# Reading a thioredoxin surface with a nanobody

Let's begin with a tryptophan. It sits in a loop of our target, an archaeal thioredoxin, just ahead of the Cys-Gly-Pro-Cys motif that this family uses for redox chemistry. Our binder is a nanobody, and we number both chains sequentially, without an antibody numbering scheme.

Here is the target: MSGMADYPAVPVKVEDSTFDQFVQKYSLTVIDCWAPWCGPCRIVGPIVDALAKEYSGKVVFGKLNTDENPAVSGRFGIMAIPTMLVVKQGKLVDQIVGAVPKAKIEAVLKKYM

And here is the starting nanobody: QVQLQESGGGLVQAGGSLRLSCAASGSFFGILWMGWYRQAPGKEREQVAGIFGDGDTEYADSVKGRFTISRDNDTVYLQMNSLKPEDTAVYYCAAIVLLSRRPDDIDQYWGQGTQVTVSS

In silico complex, binder last:
């Protein structure tokens, strides 16, 4: 259902099997890598939800559960969560590690928009 | 600035107990979450336990029933009972603090770590 005019306004569930398709479908994506047992991940989650709505049409956000999807975390050397993978035109261009202020996430996004 | 100071680590025999504490100090509006991580030699850092500002708690499966996290104001405690050699690690305190009245003005801070060694 996604097209250039129909950007998601909520984070997309991303799995190991769909990761490549997701990052290739949109020009700029951010994947929030999290786990259920991660308290900081639960605090950052609502910030990611707000950003997905605010940046709809410019950035597409995804969420990937690292407990259920170990291949992505192994592939990108994710050693701490939450970690946001910033992918532009299918290539990893940045990472945001840990629970950080919304403004810091926005500053990173603006570097690639 | 926010600083986290751990204490209470040390050497203990298997089956023994230790109580870790971590005091947060500095300039912040509030503490949303505090918790403990550990890192054993050659292993990745893992979450052990956490406590939210409302008192809600969470634990790694490997420590459930043996470890208890609690909080008194800006100090968090980890009571570690029935310790095993596998619990040997550097234990790090972490906190997510609210820096202002804006609800998304958060940041995460770490302590320097305290060594826990459980001998068999």
């Amino acid at each position: 259902m996604s097209g250039m005019a129909d950007y998601p306004a909520v984070p997309v569930k991303v799995e190991d099997s769909t990761f490549d398709q997701f990052v290739q479908k949109y020009s700029l994506t951010v994947i929030d890598c999290w786990a259920p047992w991660c308290g900081p991940c639960r605090i950052v989650g609502p910030i990611v939800d707000a950003l997905a709505k605010e940046y709809s049409g410019k950035v597409v956000f995804g969420k990937l559960n690292t407990d259920e999807n170990p291949a992505v975390s192994g592939r990108f050397g994710i050693m701490a969560i939450p970690t946001m993978l910033v992918v532009k035109q299918g290539k990893l261009v940045d990472q945001i590690v840990g629970a950080v202020p919304k403004a810091k996430i926005e500053a990173v996004l603006k570097k690639y928009m | 600035q926010v600083q986290l100071q751990e204490s209470g680590g040390g050497l203990v025999q298997a089956g023994g107990s230790l109580r870790l504490s971590c005091a947060a100090s500095g300039s912040f509006f509030g503490i949303l979450w505090m918790g403990w991580y550990r890192q054993a030699p050659g292993k990745e850092r893992e979450q052990v336990a956490g406590i939210f500002g409302d008192g809600d708690t969470e634990y790694a499966d490997s420590v459930k029933g043996r470890f208890t996290i609690s909080r008194d104001n800006d100090t968090v405690y980890l009571q570690m009972n029935s310790l095993k050699p596998e619990d040997t690690a550097v234990y790090y305190c972490a906190a997510i603090v609210l820096l202002s009245r804006r609800p998304d003005d958060i940041d995460q801070y770490w302590g320097q770590g305290t060594q826990v060694t459980v001998s068999s």

That tryptophan is W37. Beyond it, the target presents a helical stretch carrying G39, P40, R42, I43 and I47, and alongside runs a loop through A99, V100 and P101 to K102. At the start, the nanobody's CDR1 and CDR2 face the helical stretch, CDR3 spans helix and loop, and framework residue Q47 touches the tryptophan.

Every structure and every effect on binding you meet here comes from computation, not measurement. Each candidate is a mutation of the current lead, our best design so far.

## 1. I106P in CDR3

We start with I106P, a predicted step back from the current lead. The isoleucine rests against target I47 and A99, and with proline the complex can't be modelled with confidence. Proline reaches less far and constrains the backbone, and either could spoil the fit.

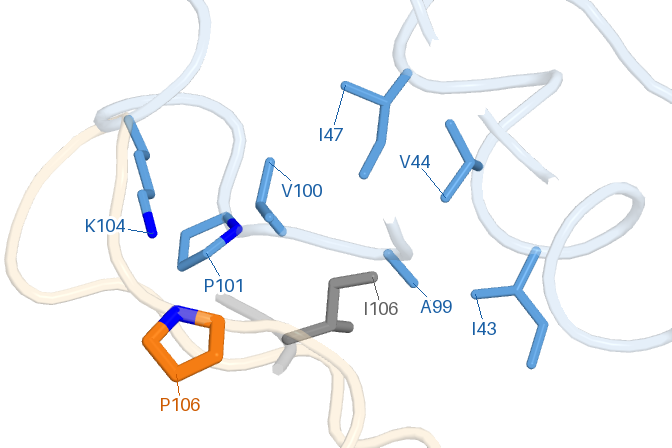
I106P is laid onto the earlier design's pose near target I43, I47 and A99, with the old side chain gray, the new one orange and target residues blue. In every panel, a dashed line is a polar contact in that particular model; some don't hold up in repeat predictions, and the text doesn't count them.

## 2. Q108I in CDR3

Relative to the current lead, Q108I is predicted to bind worse. The glutamine touches target A99 and hydrogen bonds to its backbone through both main chain and side chain. Isoleucine yields no reliable bound structure, perhaps because its side chain offers that backbone no polar partner.

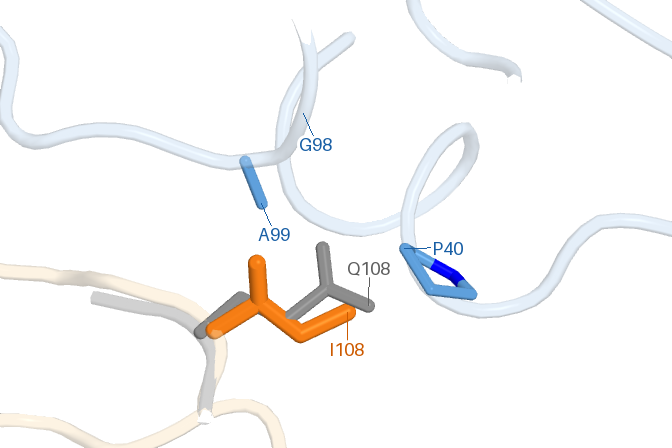
Q108I is overlaid on the earlier design's pose beside target P40, G98 and A99.

## 3. D56S in CDR2

For D56S, the predicted call is no difference. The aspartate only grazes target R42, and serine makes no lasting contact, so there seems little to lose. We keep the aspartate.

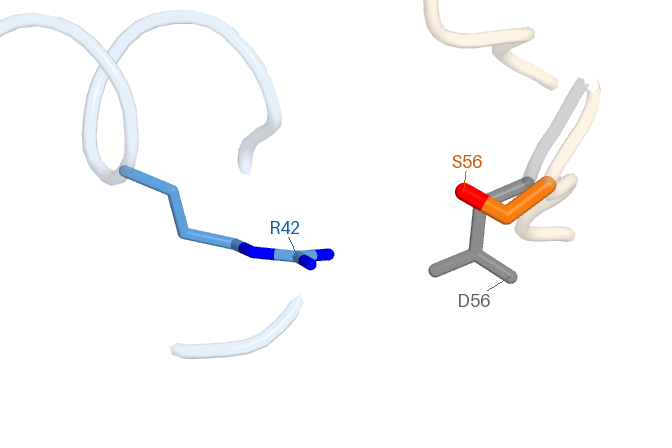
D56S is shown with target R42.

## 4. I106E in CDR3

The I106E variant is expected to bind more weakly than the current lead. Where isoleucine meets target I47 and A99, we now offer a carboxylate, and no dependable pose emerges. Pressing a charge against nonpolar groups strips away its water without compensation, which is a likely cost here.

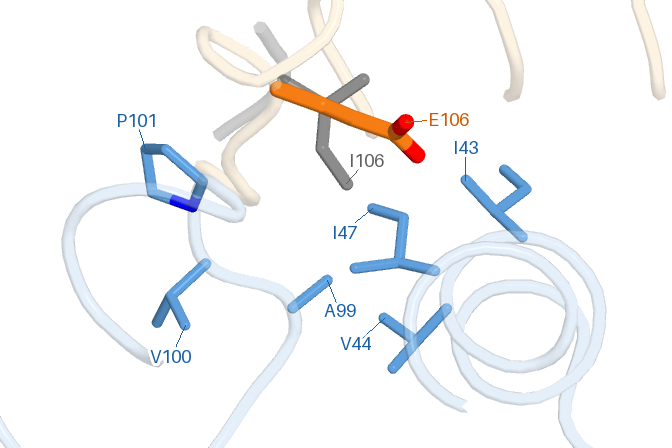
I106E is superimposed on the earlier design's pose near target I43, I47 and A99.

## 5. I96L in CDR3

I96L is predicted to reduce affinity compared with the current lead. The isoleucine nestles among target P40, I43 and A99, while leucine leaves the binding arrangement uncertain. These side chains are isomers, so we suspect shape: isoleucine branches at the beta carbon, right beside the backbone, and leucine one carbon farther out.

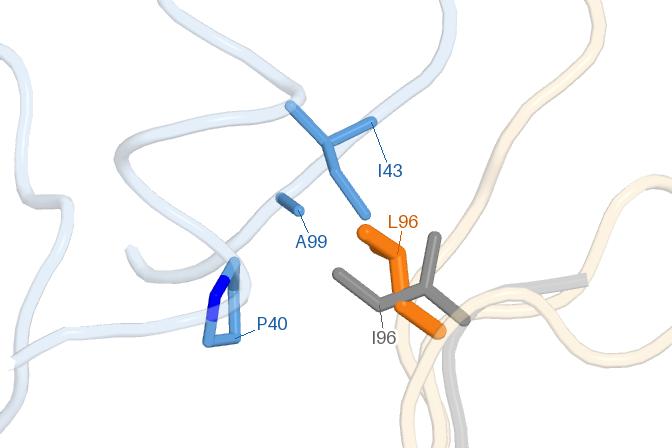
I96L is shown among target P40, I43 and A99.

## 6. I106T in CDR3

With I106T, the prediction is a regression from the current lead. Threonine keeps the beta branch but is shorter and polar, and the contacts with target I47 and A99 give way to an uncertain pose. Taken with proline and glutamate, this suggests the patch needs both the reach and the nonpolar surface of isoleucine.

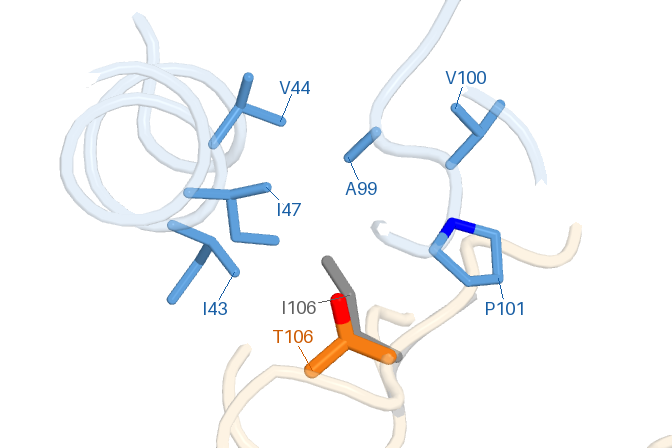
I106T is shown near target I43, I47 and A99.

## 7. E58I in CDR2

Against the current lead, E58I is predicted to bind far better. Look at what we give up: the glutamate makes a salt bridge with target R42 and a hydrogen bond to the backbone of G39. Isoleucine instead leans against target W37, and the binder's Q47 picks up a hydrogen bond to the G39 backbone.

Why might that trade pay? Exposed salt bridges compete with water and often contribute little, whereas covering a tryptophan buries nonpolar surface, and G39 still has a partner. We carry I58 forward.

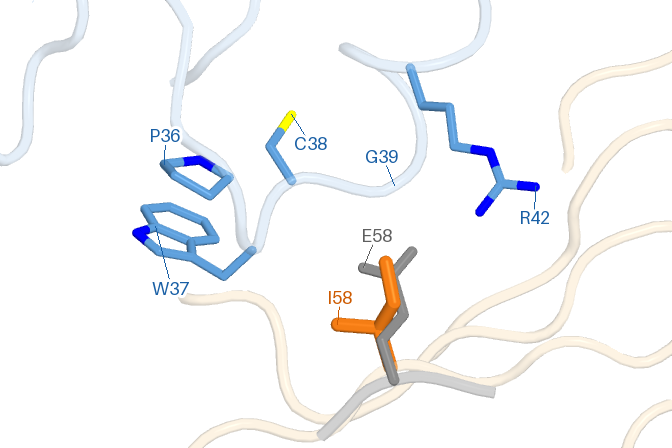
E58I is shown with target W37, G39 and R42.

## 8. F52Y in CDR2

The computed verdict on F52Y is better binding. Phenylalanine lies against target G39, R42 and I43. Tyrosine keeps those contacts and adds a hydrogen bond to the G39 backbone, a plausible source of the gain. Y52 joins I58 in the current lead.

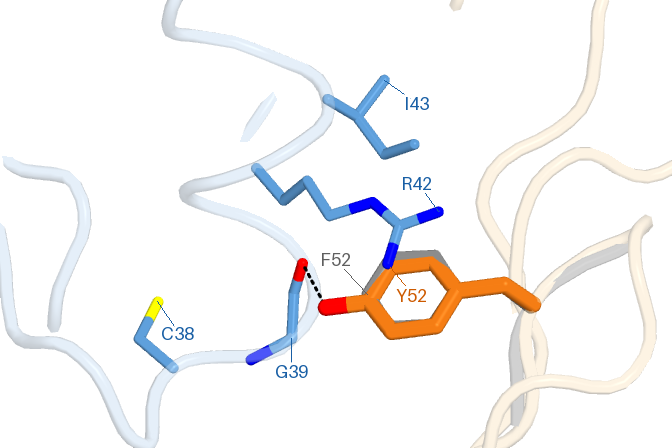
F52Y is shown against target G39, R42 and I43.

## 9. D56E in CDR2

We expect the D56E variant to bind on par with the current lead. In this background the aspartate forms a salt bridge with target R42, and so does glutamate. The flexible arginine can presumably meet either length, and D56 stays.

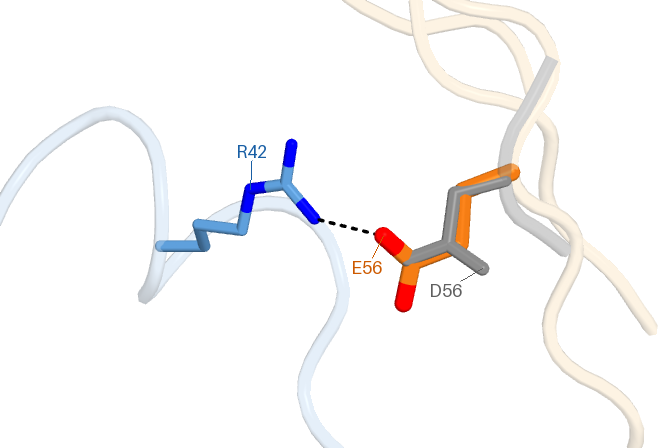
D56E is shown beside target R42.

## 10. D54M in CDR2

D54M is predicted to lower affinity sharply from that of the current lead. This aspartate also pairs with target R42, and with methionine we lose any trustworthy model of the complex. The missing charge may matter. But D54 sits between two binder glycines, so a disturbed CDR2 turn is another possibility.

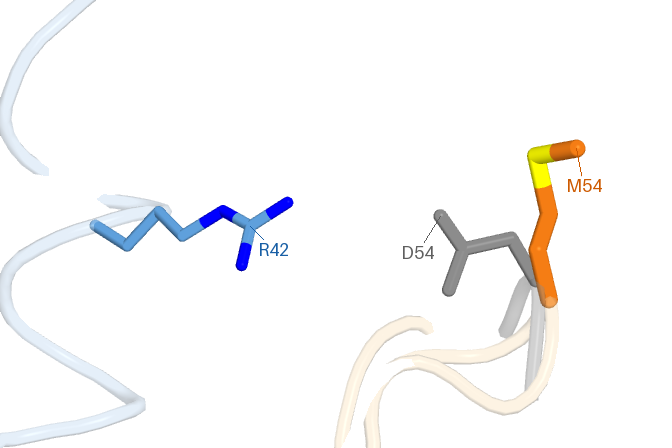
D54M is shown near target R42.

## 11. I96Y in CDR3

Next is I96Y, a large predicted setback from the current lead. Isoleucine fits among target P40, I43 and A99, but tyrosine gives no convincing pose. An aromatic ring is probably too bulky for a space that does not even seem to suit leucine.

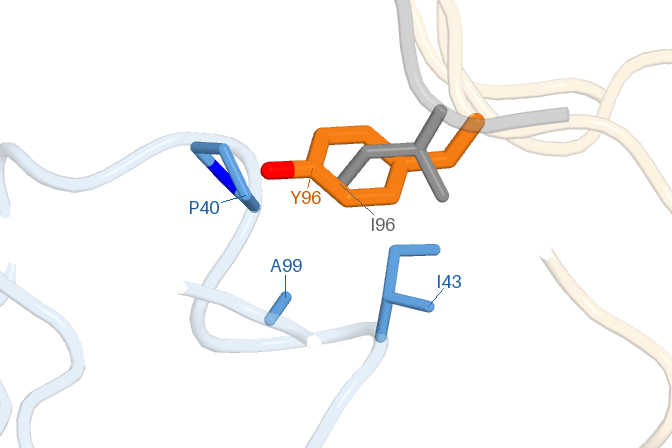
I96Y is shown with target P40, I43 and A99.

## 12. I96V in CDR3

Relative to the current lead, I96V probably binds better, according to the prediction. Valine keeps the beta branch and still touches target P40, I43 and A99, while the binder's Q108 gains a contact with P40. Removing one carbon may let CDR3 settle more closely. The current lead now carries Y52, I58 and V96.

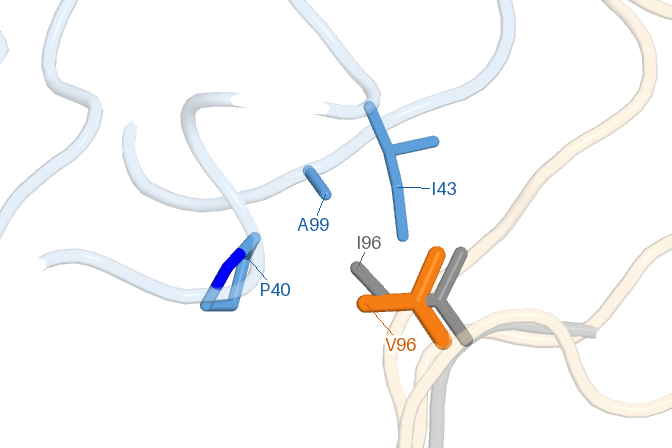
I96V is shown among target P40, I43 and A99.

## 13. D56E in CDR2

We try D56E with valine now in place, and the predicted call is again no difference. Either acid makes the salt bridge to target R42, so length still appears unimportant. We stay with aspartate.

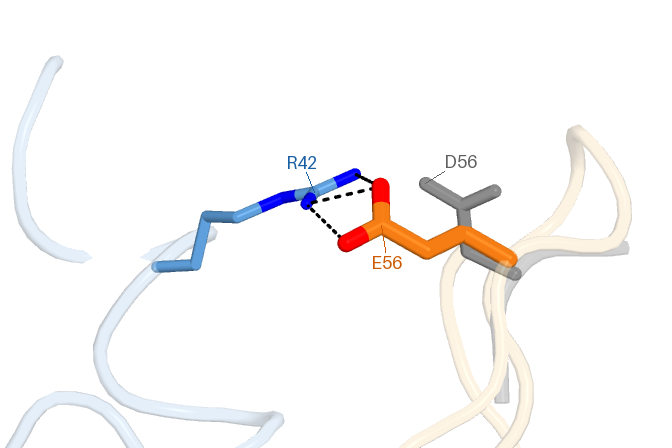
D56E is shown next to target R42.

## 14. Q108T in CDR3

The Q108T variant is expected to bind about as well as the current lead. Threonine gives up glutamine's packing against target P40 and A99, yet preserves the main-chain and side-chain hydrogen bonds to the A99 backbone.

Recall that isoleucine, also beta-branched, fared worse in an earlier background. The contrast suggests that hydrogen bonding matters more here than packing. We retain Q108.

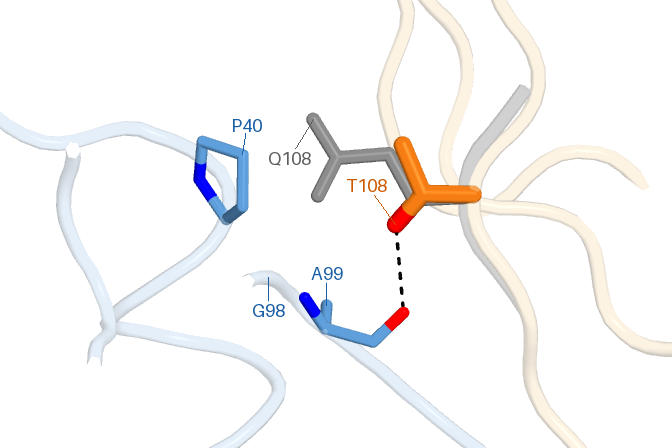
Q108T is shown beside target P40, G98 and A99.

## 15. Y52F in CDR2

Y52F is predicted to preserve the current lead's affinity. The ring still lies against target G39 and R42, but the hydrogen bond to G39 disappears, as does the salt bridge from binder D54 to R42.

That should make us cautious. Tyrosine's earlier advantage does not show up in this V96 background, and the contacts don't tell us why. Losing the D54 bridge is also tolerated here, so that loss alone probably cannot explain D54M. We keep Y52.

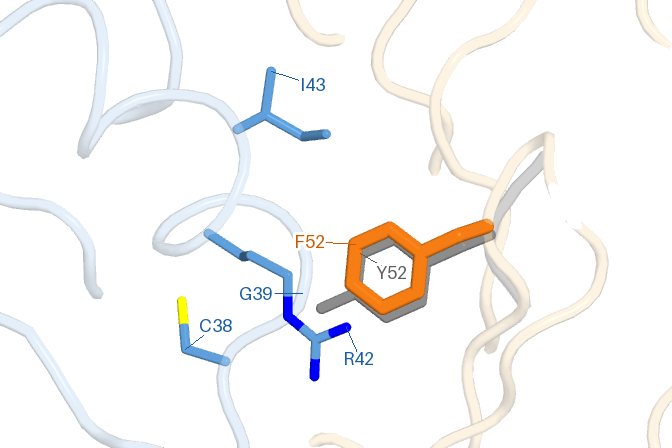
Y52F is shown against target G39, R42 and I43.

## 16. L32Y in CDR1

For L32Y, we get a predicted decline from the current lead. Leucine and tyrosine both touch target I43, so the contacts leave this result unexplained. A rigid ring may simply fit less comfortably, and leucine stays.

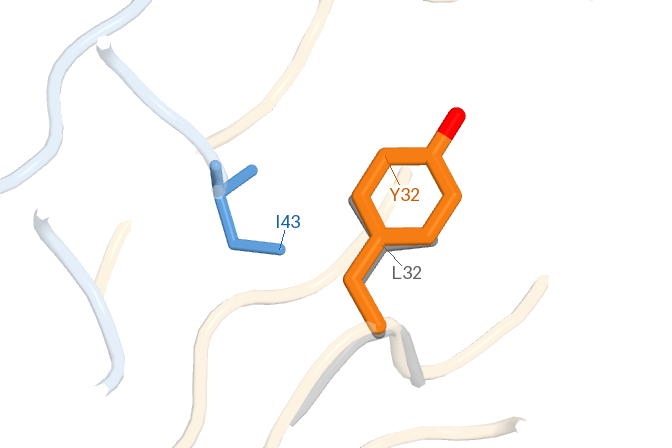
L32Y is shown with target I43.

## 17. V96G in CDR3

Compared with the current lead, V96G is predicted to bind far worse. Glycine removes the side chain that meets target P40, I43 and A99, and the pose becomes unreliable. It probably leaves a cavity and loosens the base of CDR3, so the benefit of shrinking this residue has a limit.

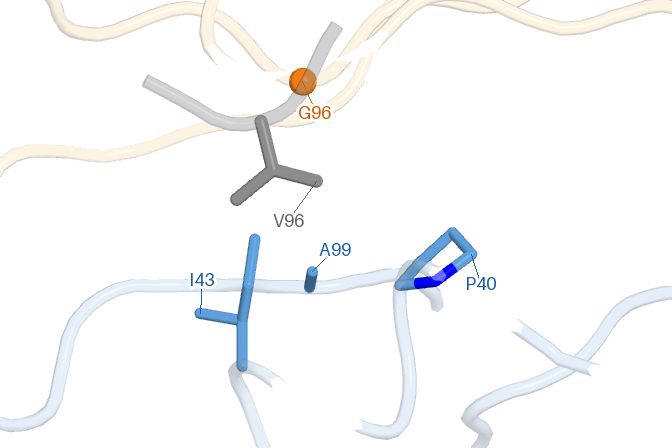
V96G is shown among target P40, I43 and A99.

## What this target wants

Our best design overall combines E58I, F52Y and I96V. It has a confidently modelled interface and is predicted to bind far better than the starting nanobody.

Here is its sequence: QVQLQESGGGLVQAGGSLRLSCAASGSFFGILWMGWYRQAPGKEREQVAGIYGDGDTIYADSVKGRFTISRDNDTVYLQMNSLKPEDTAVYYCAAVVLLSRRPDDIDQYWGQGTQVTVSS

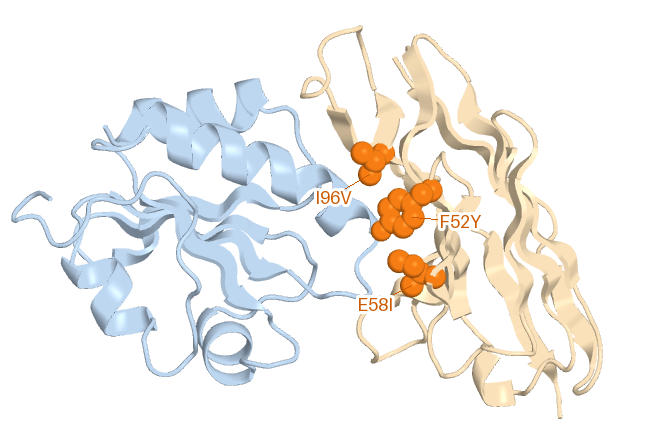
The whole final complex shows the target in pale blue, the binder in pale orange and the side chains that differ from the start as orange spheres.

So what do the predictions favor? First, nonpolar side chains of the right shape. Binder position 58 does much better with isoleucine against target W37 than with glutamate paired to R42. Position 96 wants a compact, beta-branched residue among target P40, I43 and A99, with valine ahead of isoleucine. Position 106 favors isoleucine against target I47 and A99, and position 32 prefers leucine to tyrosine beside target I43.

Second, they favor partners for the target's backbone. Glutamine or threonine at binder position 108 serves target A99, and binder Q47, though never varied, bonds to target W37 and G39. At binder position 52, an aromatic ring covers target G39 and R42, with tyrosine ahead in one background and level in another.

Third, charges count unevenly. Near target R42, aspartate at binder position 54 is worth keeping, while position 56 tolerates the changes we try. Binder D104 pairs with target K102, but its contribution is untested.

As for what to avoid, the predictions argue against leucine, tyrosine or glycine at binder position 96, proline or polar residues at 106, isoleucine at 108, and methionine at 54.